# A nanobody against a bacterial NTF2 fold protein

The target is a bacterial protein containing an NTF2 fold domain. The binding site spans a short helical stretch, part of a strand and neighbouring loops.

Target sequence: MNLSHREPSLFSKTAWAVVFALLFSSVAIAEHSYTPPQGFVPDERTAISVAEAILTPIYGSNKIRSERPFKAMLKGDVWVVSGSLPRGWGGGVAVIELRKDDGRVLRVSHGK

Starting nanobody: EVQLVESGGGLVQAGGSLRLSCVASGIISSGYTAAWYRQPPGNERDWVATIYDDDTHYADSVKGRFTVSRDNAKNTLYLQMNSLEPEDTATYYCWDHDADIWGQGTLVTVSS

Folding the sequences together gives this model.
């Protein structure tokens, strides 16, 4: 019996079937995710909550609480969230830009 | 035009209490944001407490000892200060967020 006979259609067909099944499995796993219709950051209140949660460990809880209230403005598909302080205060406010659809942080700054 | 006048400061021994008042002259919209700041002698002005809508926020150094509140019928912001410490010695200012104005300040001196 000659296993060097490379015409086992079984091997060729099996190889194609396995590759096709693996590709389907990989695509299915890669495609298995959830995206809410309104995006992960659907509204102003959510944008402010996410902003404060991200900014607090960066700048400290006292600084971020001192810059409340935060305000969110939607510019295109990006939330721009910024804090408040009196004019003439010796520093700036925290600003964060969050993509509405997936919550990606695009920019973080504090003017002082 | 709106003006803010602080009162209620004075000399008090450590462990004592004071209540500061900030009276606004003029028309104040409901739901506004106001805050207390303090400037210790020879130091920069520091945030103490903020009130907006139903929410209050405090600097860590005063949390549990100080309470900010307001009486909208009297256009008056209050700061109740309990368990005072010498480190609380400062000129206390109120700030109106929407008008971006300060009062002239009231001095609090806490002796040991």
């Amino acid at each position: 019996m000659n296993l060097s006979h490379r015409e086992p259609s079984l091997f060729s067909k099996t190889a194609w079937a396995v590759v096709f099944a693996l590709l389907f499995s990989s695509v299915a796993i890669a495609e298995h995710s959830y995206t809410p219709p309104q995006g992960f950051v659907p509204d102003e209140r959510t944008a402010i909550s996410v902003a404060e949660a991200i900014l607090t460990p960066i700048y400290g809880s006292n600084k971020i609480r001192s810059e409340r209230p935060f305000k969110a403005m939607l510019k295109g598909d990006v939330w721009v969230v910024s804090g408040s302080l009196p004019r003439g205060w010796g520093g700036g406010v925290a600003v964060i830009e969050l993509r509405k659809d997936d919550g990606r942080v695009l920019r973080v700054s504090h003017g002082k | 035009e709106v003006q803010l006048v602080e009162s209620g400061g004075g000399l008090v021994q450590a462990g004592g209490s004071l209540r500061l008042s900030c009276v606004a002259s003029g028309i104040i919209s409901s739901g506004y944001t106001a805050a207390w700041y303090r400037q210790p002698p020879g130091n920069e002005r520091d945030w103490v407490a903020t009130i907006y809508d139903d929410d209050t926020h405090y600097a860590d150094s005063v949390k549990g000892r100080f309470t900010v509140s307001r009486d909208n019928a009297k256009n008056t912001l209050y700061l109740q200060m309990n368990s005072l410490e010498p480190e609380d010695t400062a000129t206390y200012y109120c700030w109106d967020h929407d008008a971006d104005i300060w009062g002239q300040g009231t001095l609090v001196t806490v002796s040991s």

Numbering runs sequentially along each chain rather than following an antibody scheme. One side of the target's site is polar, with Asn62, Arg65, Ser66 and Arg68 leading to Pro69 and Lys71. The other is a loop carrying Ser84, Leu85, Pro86, Arg87 and Trp89. The nanobody meets the first mainly with CDR2 and the second with CDR3, helped by framework residues.

All structures and changes in binding here are predicted, not measured. Each trial modifies the running best, initially the starting nanobody.

## CDR3 and the target's Pro86 loop

Trial 1 puts glutamate in place of the binder's Asp55, histidine in place of Trp95 and tyrosine in place of His97, which weakens predicted binding. Position 95 loses the target's Leu85, while position 97 exchanges its contact with Pro69 and hydrogen bond to Ser84 for contact with Pro86. Position 55 has no steady contact, so the CDR3 losses are the likelier cause.

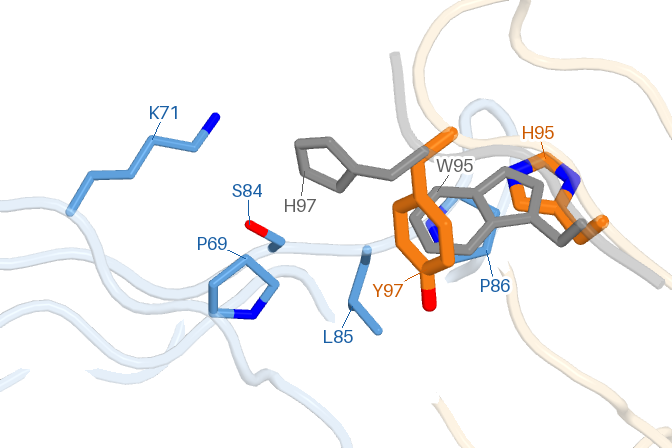
Tyrosine in place of His97 and histidine in place of Trp95 near target Pro69, Ser84, Leu85 and Pro86, with old side chains gray, new ones orange and target residues blue. These views use one predicted model apiece and draw its polar contacts as dashes; only those that persist from model to model count as bonds in the text.

Following trial 2, with asparagine in place of both Thr33 and Tyr52 and glutamate in place of Asp100, the nanobody is expected to bind far less tightly. Thr33 and Tyr52 originally rest against the target's Pro69, and Asp100 forms a salt bridge with its Arg87. The variant cannot be placed reliably, and no single substitution can be blamed.

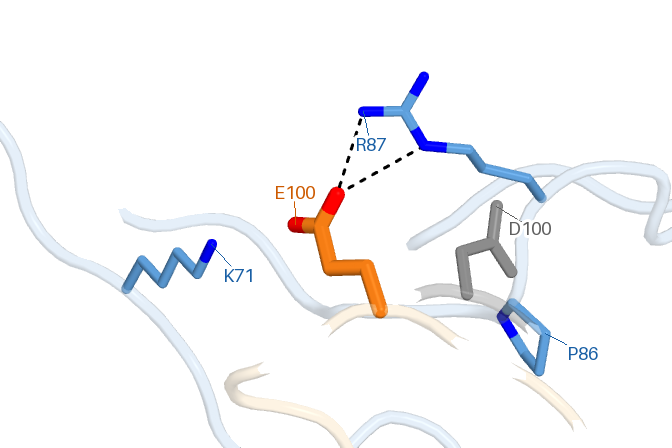
Glutamate in place of Asp100, near target Lys71, Pro86 and Arg87.

With only threonine in place of Asp100, in trial 3, predicted affinity falls sharply. The aspartate touches the target's Pro86 and engages both the charge and the backbone of Arg87. Threonine yields no dependable structure, leaving open which of these interactions, if any, matters.

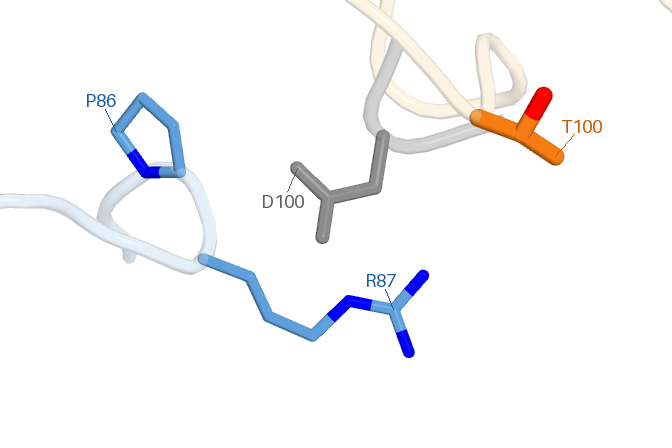
Threonine in place of Asp100, overlaid on the earlier pose beside target Pro86 and Arg87.

## Both sides of the site

Trial 4 brings glycine in place of Asp53, tryptophan in place of His57 and histidine in place of Trp95: predicted binding improves, and this becomes the running best. Position 57 gives up a hydrogen bond to the target's Arg68 but now lies against both Arg65 and Arg68. Gly53 makes no steady contact, His95 loses the target's Leu85, and His97 loses its bond to Ser84. A broad indole suits arginine's flat, charged end, making Trp57 a plausible source of the gain, though this trial does not isolate it.

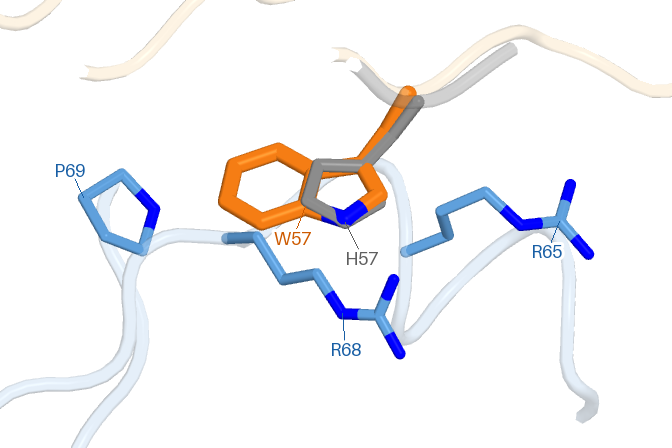
Tryptophan in place of His57, near target Arg65, Arg68 and Pro69.

The trial 5 variant, with glutamate in place of both Tyr32 and Asp55 and tyrosine in place of His97, is predicted to bind more tightly and becomes the running best. Neither glutamate steadily touches the target. Where His97 only grazes the target's Pro86, Tyr97 covers Ser84, Leu85 and Pro86. The same tyrosine reaches only Pro86 in trial 1, suggesting that its fit depends on the rest of the binder.

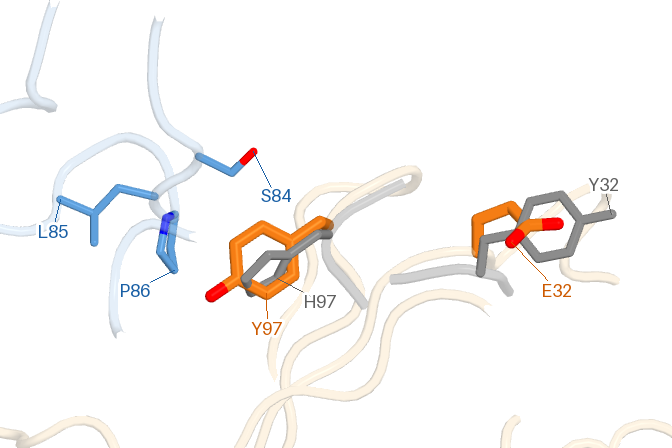
Tyrosine in place of His97 and glutamate in place of Tyr32, with target Ser84, Leu85 and Pro86.

## CDR2 and the target's Arg65 to Pro69 stretch

In trial 6, leucine in place of Tyr52 greatly weakens predicted binding. Tyrosine sits against the target's Pro69, which leucine hardly reaches. The binder's Trp57, which also touches Pro69 in the running best, loses that contact, and Tyr97 loses the target's Leu85 and Pro86. The ring at 52 may therefore help seat the whole interface.

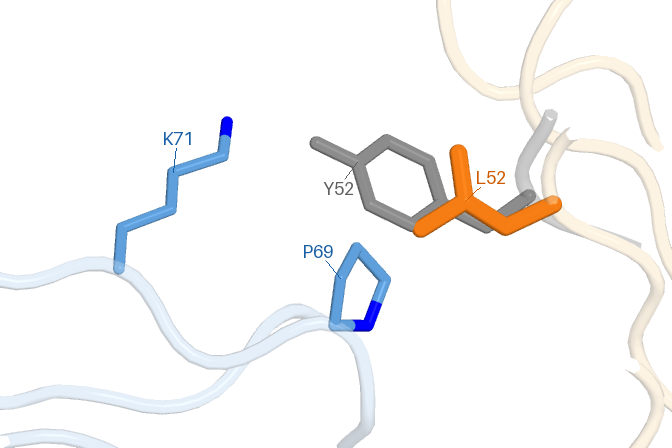
Leucine in place of Tyr52, near target Pro69 and Lys71.

With asparagine in place of Thr50, in trial 7, the nanobody is expected to bind much less tightly. Threonine just brushes the target's Arg68, whereas asparagine forms hydrogen bonds to the backbone of Ser66 and Arg68. These added contacts do not explain the loss.

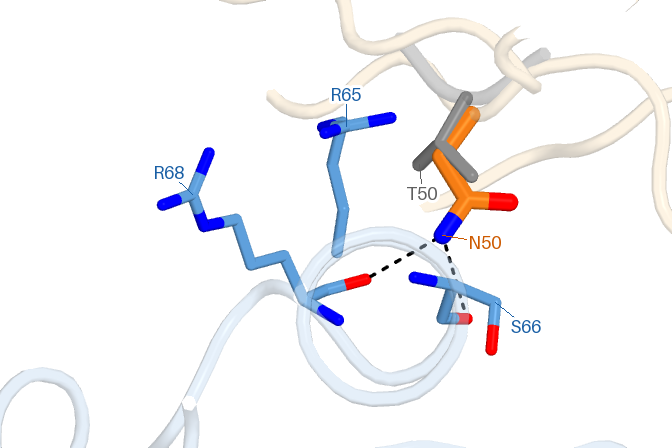
Asparagine in place of Thr50, near target Arg65, Ser66 and Arg68.

Under trial 8's substitution, asparagine in place of Trp57, computed affinity drops steeply. No reliable complex emerges, but a small amide probably cannot replace an indole spanning the target's Arg65, Arg68 and Pro69.

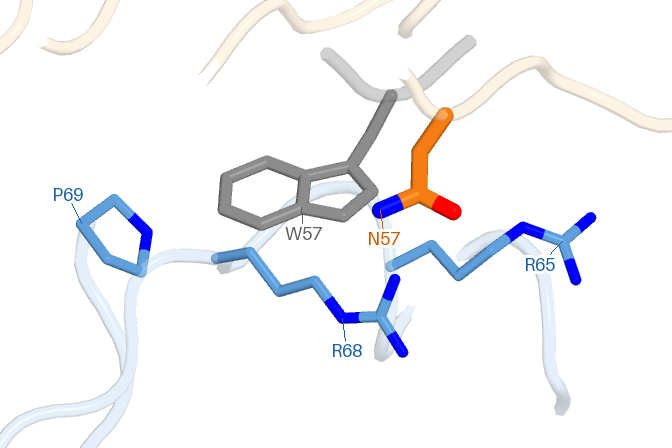
Asparagine in place of Trp57, near target Arg65, Arg68 and Pro69.

Trial 9 combines aspartate in place of Trp57, tryptophan in place of His95 and lysine in place of Asp100: predicted binding worsens greatly. The indole at 57, the histidine against the target's Pro86 and the salt bridge to its Arg87 all go at once. The variant's placement is uncertain, and the effects cannot be separated.

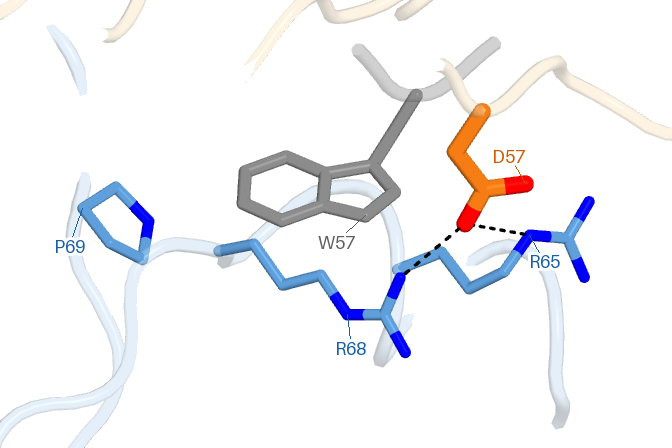
Aspartate in place of Trp57, near target Arg65, Arg68 and Pro69.

The trial 10 variant, with isoleucine in place of Thr50, is predicted to bind far less tightly than the running best. Its contacts cannot be modelled with confidence. Since both a polar and a nonpolar replacement fare badly, space beside the target's Arg68 may be too tight for these larger side chains.

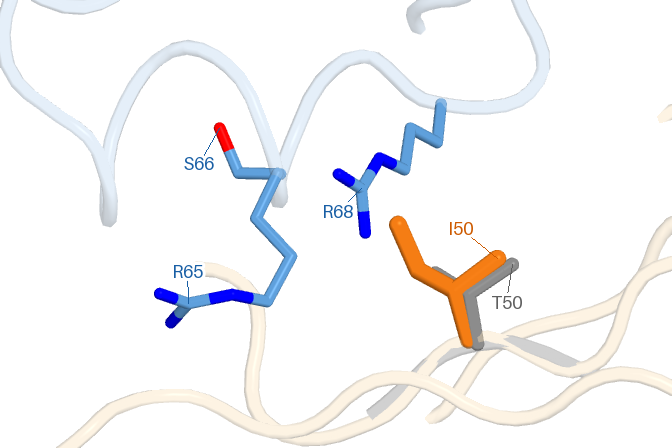
Isoleucine in place of Thr50, overlaid on the earlier pose beside target Arg65, Ser66 and Arg68.

## Around the target's prolines and Arg87

In trial 11, tryptophan in place of His95 greatly weakens predicted binding. The restored tryptophan regains the target's Leu85, but Tyr97 loses Leu85 and Pro86, and Trp57 loses Pro69. Large rings at binder positions 95 and 97 seem to compete for the same loop.

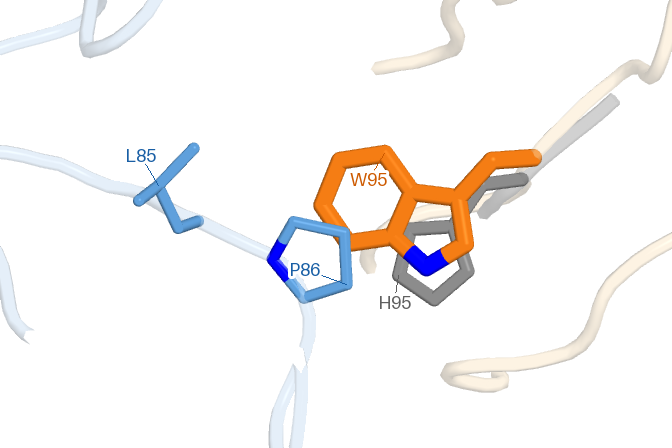
Tryptophan in place of His95, near target Leu85 and Pro86.

Following trial 12, with aspartate in place of Trp57, valine in place of His95 and tyrosine in place of Asp100, the nanobody is expected to bind less tightly. Val95 and Tyr100 still touch the target's Pro86 and Arg87 respectively, though the salt bridge there is gone. Asp57 forms one with the target's Arg68 but leaves Arg65 and Pro69 uncovered. The binder's Tyr52 gains Arg68, while its Asp60 loses packing against Asn62. The new charge pair apparently cannot offset the combined losses.

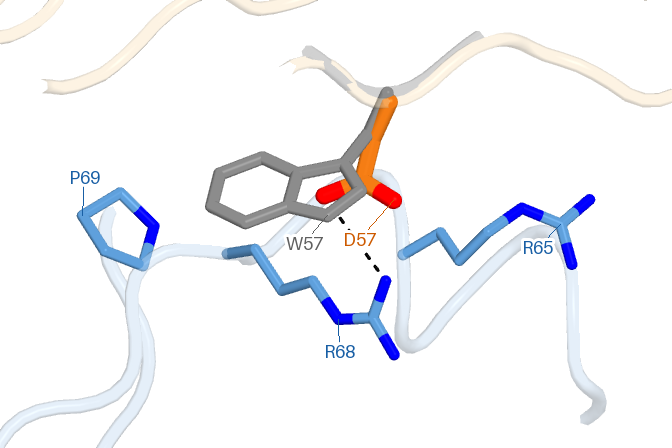
Aspartate in place of Trp57, with target Arg65, Arg68 and Pro69.

With valine in place of Thr33, in trial 13, predicted affinity moves downward. These similarly shaped side chains both touch the target's Pro69, so the contacts offer no explanation.

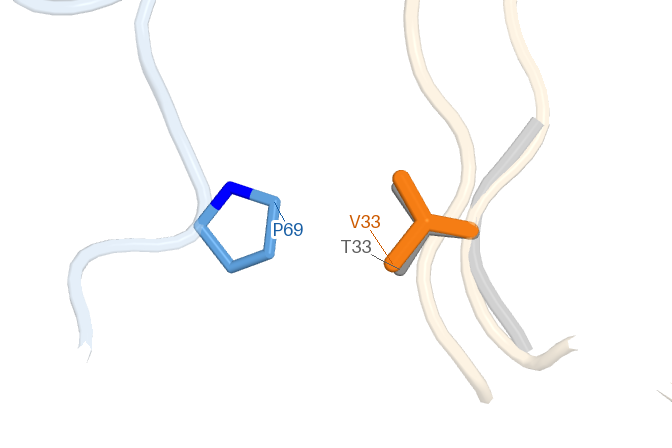
Valine in place of Thr33, beside target Pro69.

Trial 14 tests lysine in place of Asp100 alone: predicted binding improves, giving a new running best. The salt bridge to the target's Arg87 disappears, yet lysine lies against that arginine and makes a backbone hydrogen bond with it. The binder's His95 gains a hydrogen bond to the Arg87 backbone, while Trp102 loses the target's Trp89. Better backbone pairing may outweigh the cost of bringing like charges together.

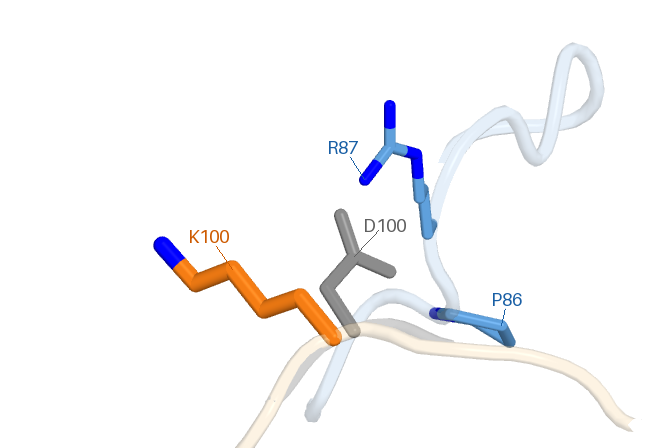
Lysine in place of Asp100, near target Pro86 and Arg87.

## Aromatic side chains of CDR2 and CDR3

The trial 15 variant, with phenylalanine in place of Tyr97, is predicted to bind about as tightly as the running best, which keeps its tyrosine. Both rings cover the target's Ser84, Leu85 and Pro86, so the hydroxyl appears dispensable.

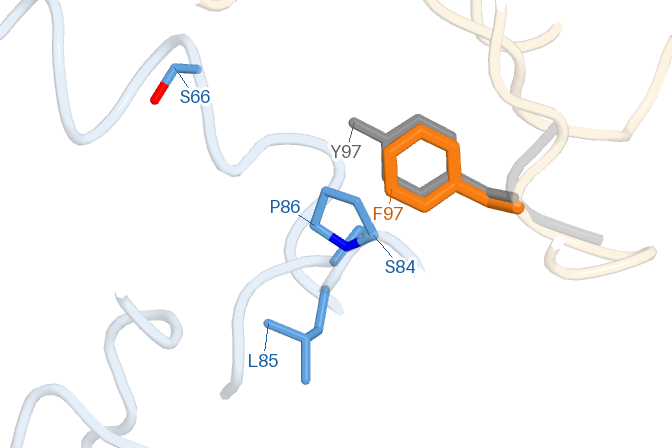
Phenylalanine in place of Tyr97, near target Ser84, Leu85 and Pro86.

In trial 16, serine in place of Trp57, tryptophan in place of His95 and aspartate in place of Lys100 together greatly weaken predicted binding. There is no trustworthy structure to inspect, but the variant removes the indole at 57 and both the histidine and the lysine that hydrogen-bond to the target's Arg87.

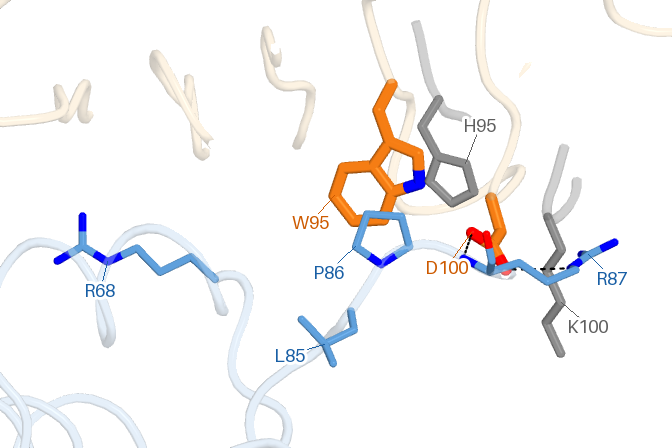
Tryptophan in place of His95 and aspartate in place of Lys100, near target Leu85, Pro86 and Arg87.

With only serine in place of Trp57, in trial 17, computed affinity falls sharply. Serine hydrogen-bonds to the target's Arg68, and the binder's Tyr52 now touches that arginine. Neither seems to compensate for the lost coverage of Arg65, Arg68 and Pro69.

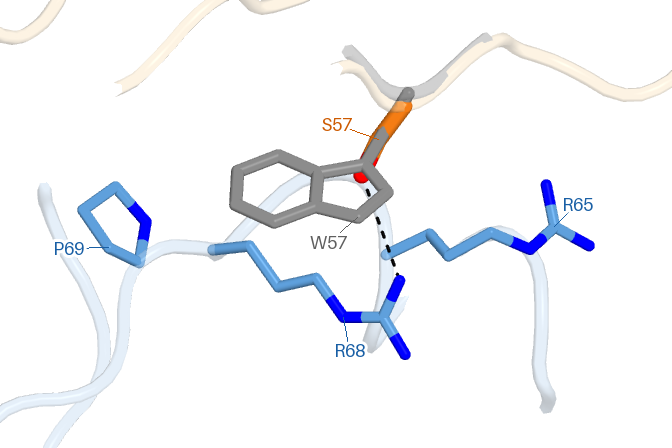
Serine in place of Trp57, near target Arg65, Arg68 and Pro69.

Trial 18 introduces asparagine in place of Tyr58, valine in place of Ala59 and leucine in place of Tyr97: predicted binding worsens. Position 58 keeps its backbone hydrogen bond to the target's Arg65, Val59 settles against Asn62, and Trp102 regains Trp89. However, Leu97 merely skims the target's Ser84, and Trp57 loses Pro69. Losing the ring at 97 is a likely cause, though it is not isolated.

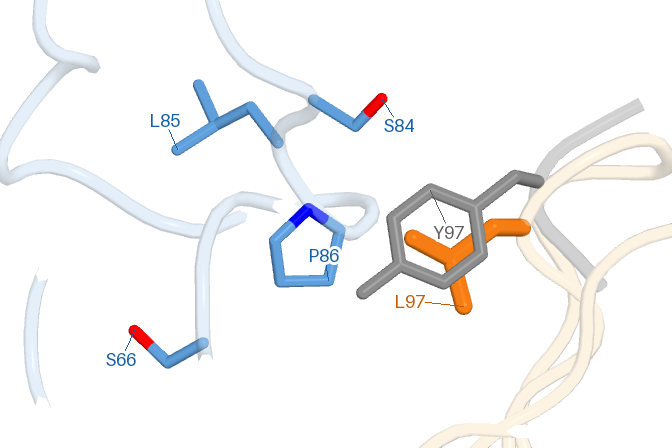
Leucine in place of Tyr97, with target Ser84, Leu85 and Pro86.

## The whole interface

The best design overall comes from trial 14. It carries Glu32, Gly53, Glu55, Trp57, His95, Tyr97 and Lys100, has a confidently modelled interface, and is predicted to bind far better than the starting nanobody.

Final nanobody: EVQLVESGGGLVQAGGSLRLSCVASGIISSGETAAWYRQPPGNERDWVATIYGDETWYADSVKGRFTVSRDNAKNTLYLQMNSLEPEDTATYYCHDYDAKIWGQGTLVTVSS

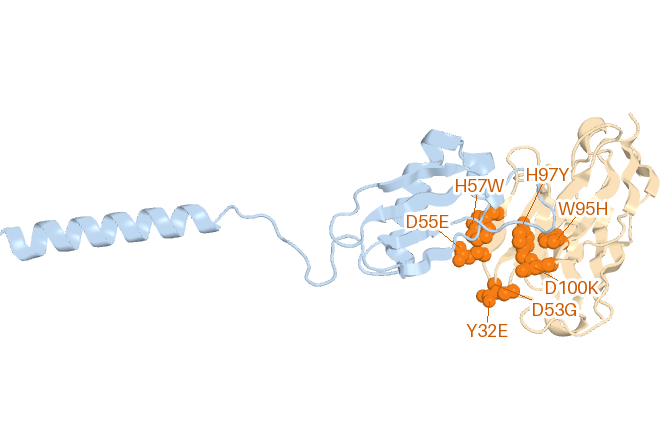
The final complex, with the target pale blue, the binder pale orange and side chains that differ from the start as orange spheres.

The predictions favor aromatic rings laid over this target's arginines and prolines: tryptophan at binder position 57 across Arg65, Arg68 and Pro69, tyrosine at 52 on Pro69, and tyrosine or phenylalanine at 97 along Ser84 to Pro86. At the target's Arg87, they favor histidine at 95 and lysine at 100, with hydrogen bonds involving the backbone. Threonine is preferred at 33 and 50. The framework's Tyr37, Arg45, Trp47, Asp60 and Trp102 complete the interface, although no trial varies them.

The predictions argue against small polar residues at 57, leucine at 52 and probably 97, larger side chains at 50, threonine at 100, and tryptophan at 95 alongside Tyr97. Although the site is positively charged, they give no support to trading broad ring contact for an extra hydrogen bond or salt bridge.